# Side-chain swaps in a minibinder for a UspA domain protein

The target is a UspA domain-containing protein from Gammaproteobacteria.

Target sequence: MFKTILIPVDLEEPAFAQPAIAVALRELDPNGGTLHLMTVMPGFASPLVASFFDPATVKKAHQAVDKHLVDFAAQQLPANVPHSLSVHQGHPAERIIKQAAAINADMIIMSAHHRSRLDSALLGSNSARVVERAQCSVMILRGDALKAT

The starting binder has 69 residues and meets the target with two helices: SERKRRIIAQLEKIIASLEVKIRRLQREVREARRAGEKKLAAKLQKQLDDALADHADNRAYVWFTELAS

The predicted pose of the binder on its target:
């Protein structure tokens, strides 16, 4: 059983977080265990994007993402499950690794889901980097591993 | 709004261009590996990974722009 489980959520495709949440609810220590759900917003690397995303626009988007993550957690988590939420900006794998260290996560549970639908690799590059560099246990969930259908 | 629509249209053009590039790089990586060209395959794989990351970022910017209305 685990005291602190980190679950990265892709709010563009939140259904991929459902198997991770299901496993986390089974593995969480009933005595003081907590879930941390996080999402990562993209950085502003391109000149086009930077010209549109001035500080006020970034703030609005961050607030909207905060609300989406709050709503997602309310829909997906039982009321009695202790949890915390955070929104980060930057490279997903780097932010996931950093957050796991910051909260002393015992486990990261994430999907093998690819951010790009054109990516044919067995693991997405973010999942592979997290497995390689995280300082805690990492569980990568694939397709039918949790479900009979 | 019109500014939002213009930004999304430009992002979609970038995404389409990246999709063409990704399909080309996927083919080139596969061909280099079949030929046993390990250095070339590794170089092309890095270019493919970068293009896939850019593609994912630009799709996220479309979604993010919709949210920032």
């Amino acid at each position: 059983m685990f005291k602190t489980i980190l679950i990265p959520v892709d709010l563009e495709e939140p259904a991929f977080a459902q198997p991770a949440i299901a496993v986390a609810l089974r593995e969480l220590d009933p005595n003081g265990g907590t879930l941390h759900l996080m999402t990562v917003m993209p950085g502003f690397a391109s000149p086009l994007v930077a010209s549109f995303f001035d500080p006020a626009t970034v703030k609005k988007a961050h607030q909207a993402v905060d609300k989406h993550l709050v709503d997602f957690a309310a829909q997906q988590l039982p009321a009695n499950v202790p949890h915390s939420l955070s929104v980060h900006q930057g490279h997903p794998a780097e932010r996931i690794i950093k957050q796991a260290a910051a909260i002393n996560a015992d486990m990261i549970i994430m999907s093998a889901h690819h951010r790009s639908r054109l990516d044919s690799a067995l693991l997405g590059s973010n999942s592979a980097r997290v497995v390689e560099r995280a300082q805690c246990s990492v569980m990568i969930l694939r397709g039918d591993a949790l479900k009979a259908t | 709004s019109e500014r939002k629509r213009r930004i999304i249209a430009q992002l979609e053009k970038i995404i389409a261009s990246l999709e063409v590039k990704i399909r080309r790089l996927q083919r080139e990586v596969r061909e280099a590996r079949r030929a046993g060209e390990k250095k070339l395959a590794a170089k092309l794989q890095k270019q493919l990974d970068d293009a896939l990351a850019d593609h994912a970022d630009n799709r996220a910017y479309v979604w993010f722009t919709e949210l920032a209305s």

The target's site includes a largely hydrophobic stretch from M41 to F53, a helical face from T57 to H68, and loops carrying L11, E12 and R115 to S120. All structures and outcomes here come from comparing computed models, not from measurement. Each trial makes one swap in the baseline, the best binder so far.

## The second helix and the target's loops

Is D57P predicted to weaken binding? Yes, greatly. Binder D57 only grazes target P42, yet with proline there the complex cannot be modelled with confidence. Proline lacks the backbone NH needed for helical hydrogen bonding, so it probably disrupts the second helix.

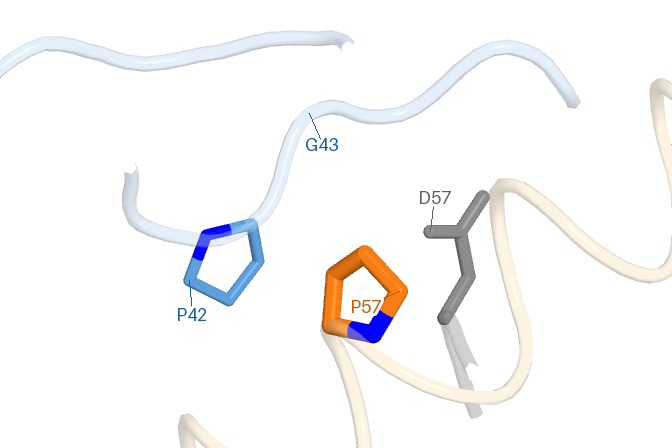
D57P near target P42 and G43, with the old side chain gray, the new one orange and target residues blue. Throughout, dashed lines are the polar contacts of just the one model drawn; the discussion ignores those that don't recur across predictions.

Is F64S expected to bind better than the baseline, worse, or the same? Far worse. Binder F64 lies against target M41, F44, F53 and V65, whereas the serine variant has no reliable placement. A small polar side chain presumably leaves this hydrophobic pocket unfilled.

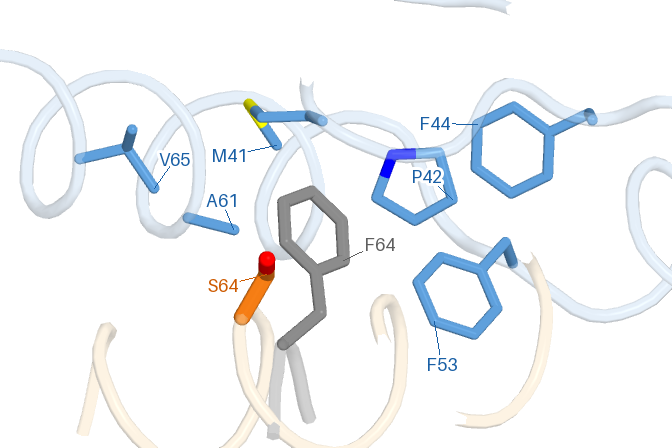
F64S among target M41, F44, F53 and V65.

Which ranks higher in predicted binding, R59G or the baseline? Neither, so arginine stays. Binder R59 sits close to target R117, another positive charge, while glycine just brushes target E12. Any relief from repulsion may be offset by glycine's poor fit in a helix.

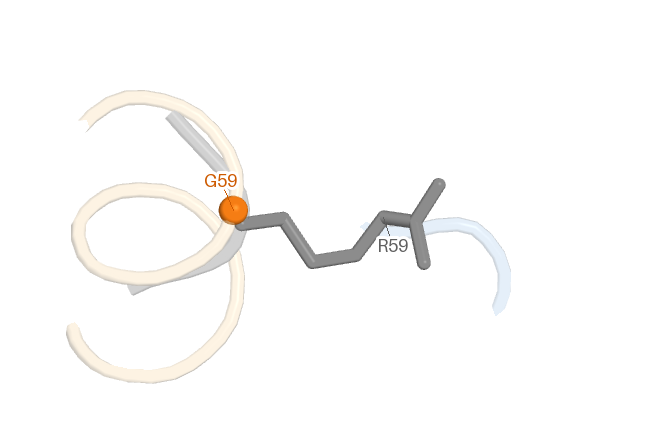
R59G, with no target residue near enough to draw.

## The hydrophobic surface around target F52 and F53

Does I7F weaken modelled binding? No, it strengthens it, and F7 joins the baseline. On the binder's first helix, I7 touches only target F52, but phenylalanine also reaches L48, V49 and F53. The broad ring probably buries more of this nonpolar patch, although contacts also shift elsewhere, with some lost at target L118 and D119.

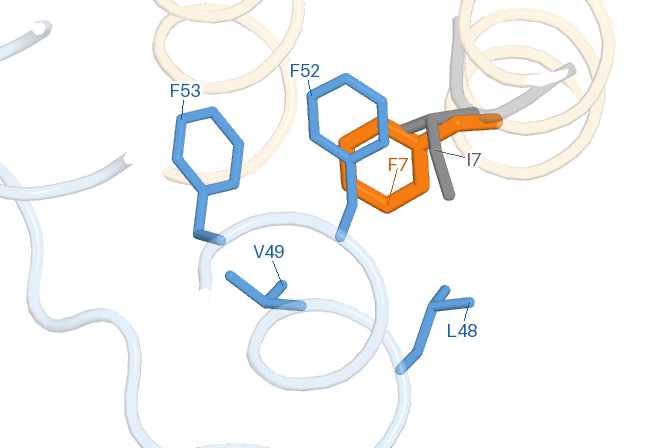
I7F beside target L48, V49, F52 and F53.

Is A68I predicted to be better, worse, or the same? Better, and the swap is kept. Near the end of the second helix, binder A68 makes a backbone hydrogen bond to target K60. Isoleucine instead rests against target K60 and A61, and binder L67 gains contact with target H68. The added nonpolar packing is a likely reason.

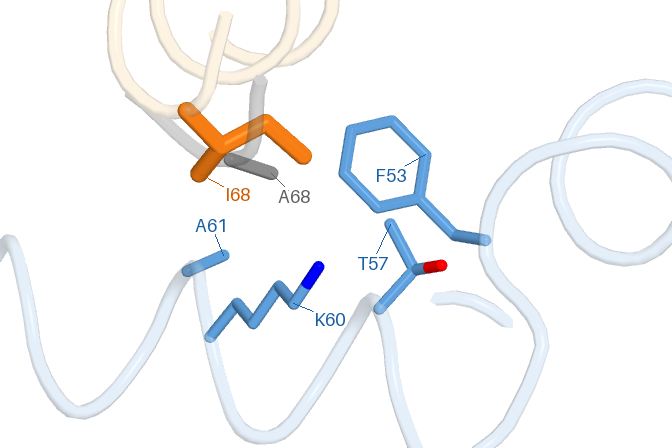
A68I near target F53, T57, K60 and A61.

Which is expected to bind more strongly, F64I or the baseline? The variant, which becomes the new baseline. Isoleucine keeps the ring's contacts with target M41, F44, F53 and A61 but gives up P42 and V65. Farther away, binder Q26 and L52 regain contact with target L118. A compact hydrophobic side chain may let the whole binder sit better, despite touching less of the pocket.

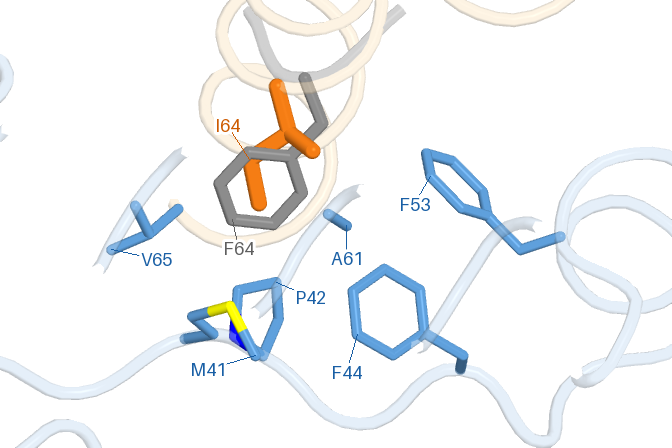
F64I among target M41, P42, F44, F53, A61 and V65.

## The polar side chains of both helices

Does R3K weaken predicted binding? No, it looks unaffected, and the baseline stands. Binder R3 leans on target F52 and hydrogen-bonds to the backbone of S51 and F52. Lysine keeps only the packing, suggesting that those bonds add little.

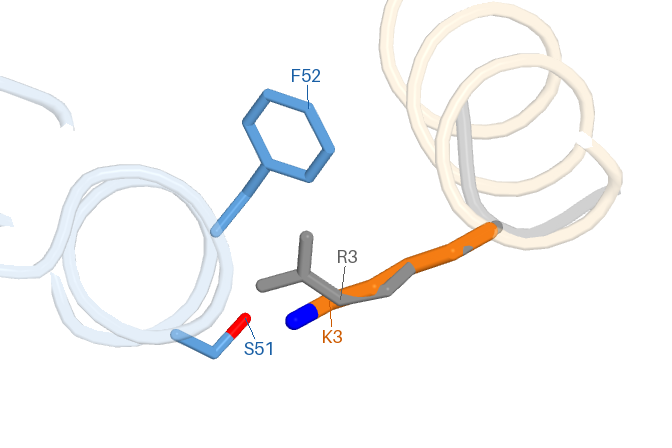
R3K beside target S51 and F52.

In the models, is E19Y better, worse, or the same? About the same, so it is not kept. Both side chains touch target L118 from the first helix. Binder L52 trades target S116 and D119 for A121 and L122, one of several shifts with no apparent net benefit.

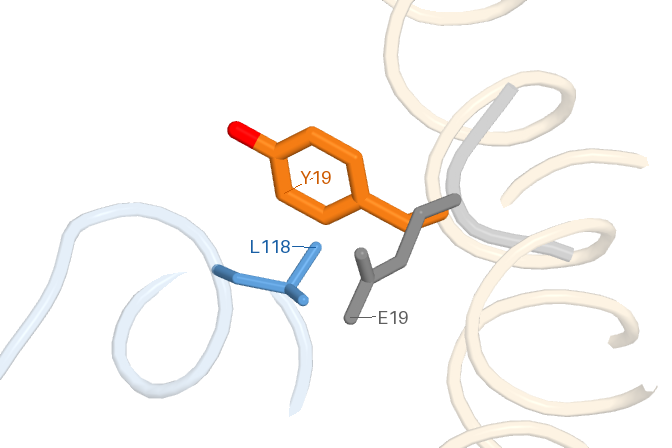
E19Y next to target L118.

How does D57S rank against the baseline in predicted binding? They look equivalent, and aspartate stays. Binder D57 now rests on target P42, which serine scarcely reaches. Losing aspartate is therefore tolerated, supporting the idea that proline's penalty comes from the backbone.

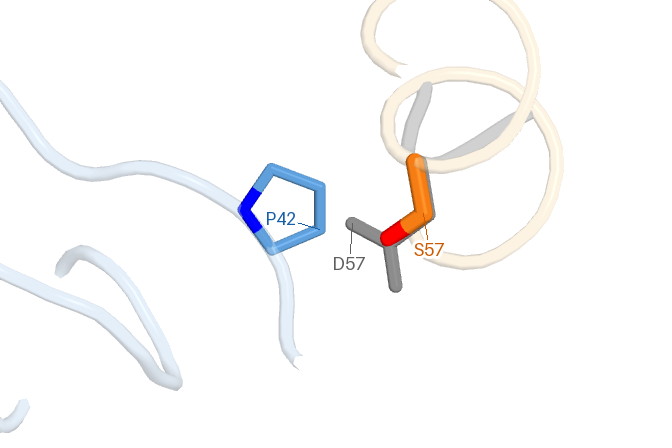
D57S next to target P42.

## The second helix's tip and the target's helical face

Is W63Y expected to weaken binding? No, it looks unchanged, and the baseline keeps tryptophan. Both rings lie against target L11, E12 and H68. Tyrosine adds a hydrogen bond to that histidine, perhaps gaining little because it replaces bonds to water.

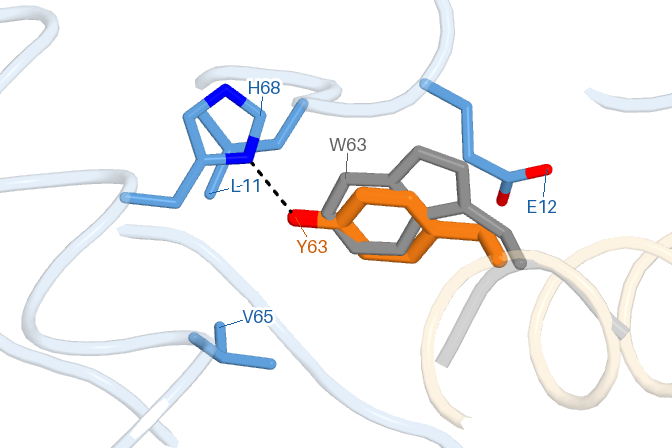
W63Y among target L11, E12, V65 and H68.

Does I68V come out better, worse, or the same in the predictions? Much the same, so isoleucine remains. In this baseline binder I68 touches target A61, while valine touches both K60 and A61. Either branched hydrophobic side chain seems sufficient.

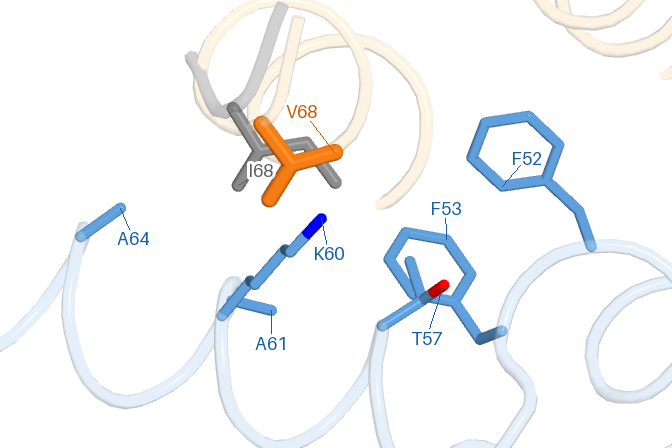
I68V near target F53, T57, K60 and A61.

Which has the stronger predicted binding, I64Y or the baseline? The baseline. Tyrosine gains target P42 and V65 but loses F44 and A61, and binder H55 loses its hydrogen bond to target S116. Greater bulk and a polar hydroxyl may both be awkward in this nonpolar pocket.

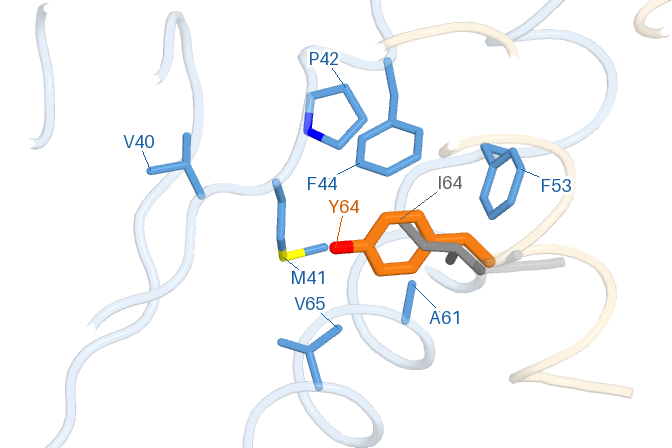
I64Y among target M41, P42, F44, F53, A61 and V65.

Does W63H weaken computed binding? Yes, so it is set aside. Binder W63 spans target L11, E12 and H68, but histidine reaches only E12. Its smaller, more polar ring apparently cannot cover the surface that tryptophan and tyrosine both do.

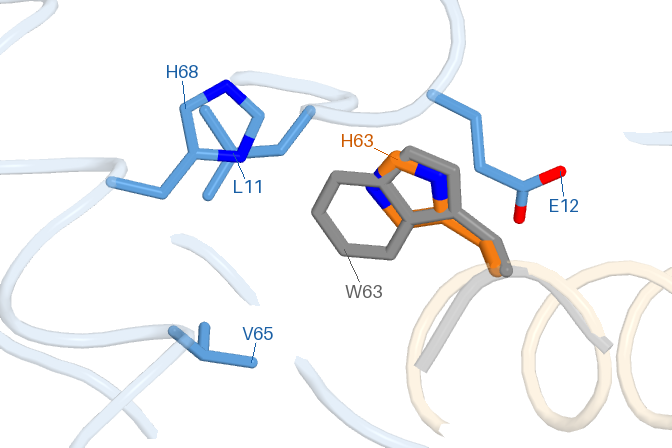
W63H among target L11, E12, V65 and H68.

## The target loop around R117 and L118

Is R59W modelled as better, worse, or the same? The same, leaving the baseline in place. Tryptophan keeps arginine's packing against target R117 without the like charge, but binder E19 and Q26 lose contact with target L118. These changes may cancel.

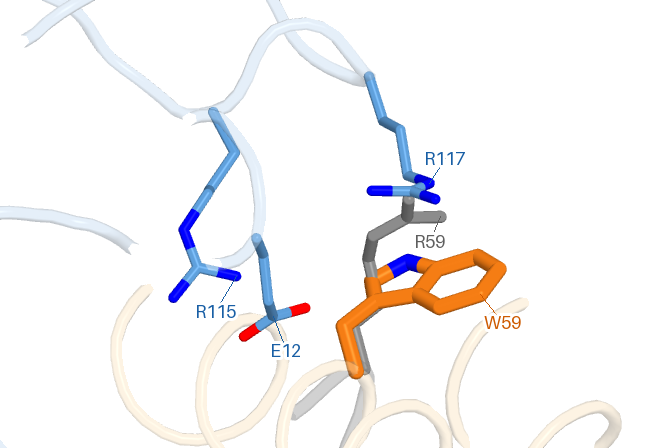
R59W near target E12, R115 and R117.

Which is predicted to bind more tightly, R59K or the baseline? Neither, and arginine is retained. Lysine leaves target R117 and only skims E12. With glycine, tryptophan and lysine all tolerated, the simplest inference is that binder position 59 contributes little.

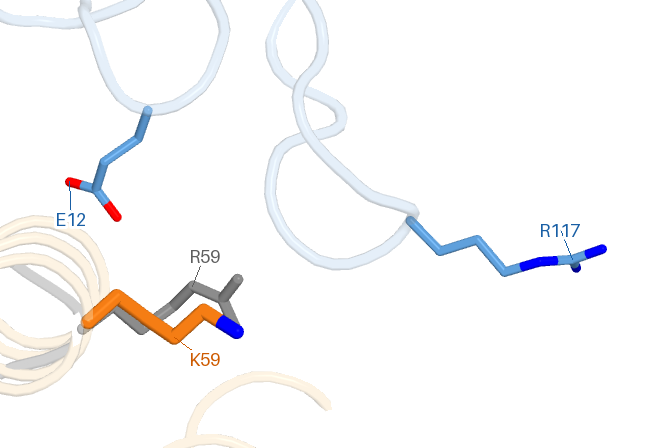
R59K near target E12 and R117.

Does L52R weaken predicted binding? No, it looks unaffected, and the swap is not adopted. Binder L52 lies against target S116, L118 and D119. Arginine keeps the D119 contact and hydrogen-bonds to the L118 backbone, while binder H55 loses its bond to target S116. This partly polar loop seems to accept either arrangement.

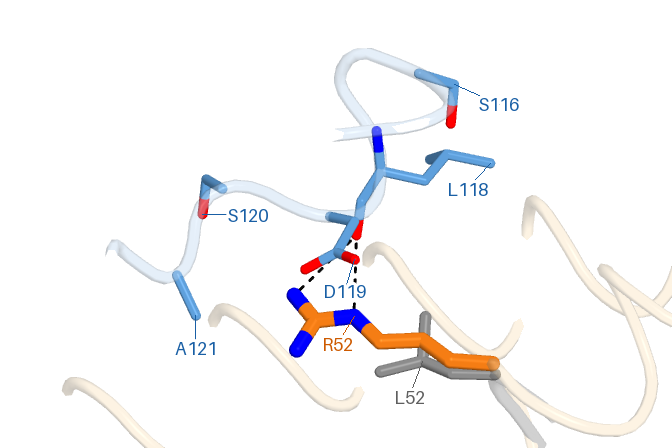
L52R beside target S116, L118 and D119.

## The whole interface

The best design carries I7F/F64I/A68I and is predicted to bind far better than the start.

Its sequence: SERKRRFIAQLEKIIASLEVKIRRLQREVREARRAGEKKLAAKLQKQLDDALADHADNRAYVWITELIS

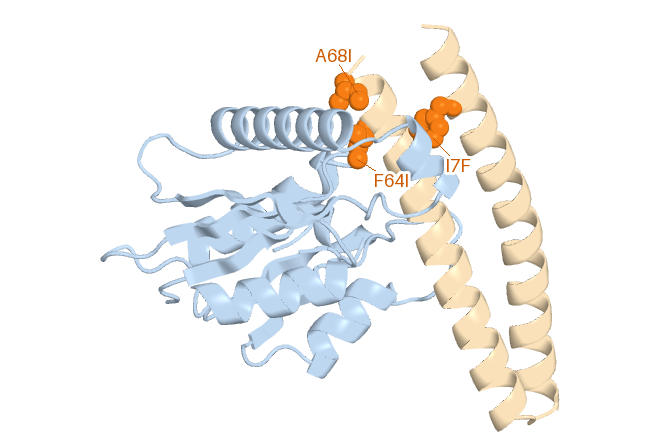
The final complex, with the target pale blue, the binder pale orange and the I7F/F64I/A68I side chains as orange spheres.

The predictions favor well-fitted hydrophobic side chains at four binder positions. Position 7 prefers phenylalanine to isoleucine against target L48, V49, F52 and F53. Position 64 does best with isoleucine, ahead of either ring tried, in the pocket of target M41, F44 and F53. Position 68 suits isoleucine or valine beside target A61, and position 63 suits tryptophan or tyrosine across target L11, E12 and H68.

The swaps tried at binder positions 3, 19, 52 and 59 make little predicted difference, even when they add a hydrogen bond or remove a like charge. The models disfavor serine or tyrosine at binder position 64, histidine at 63, and proline within the helix at 57.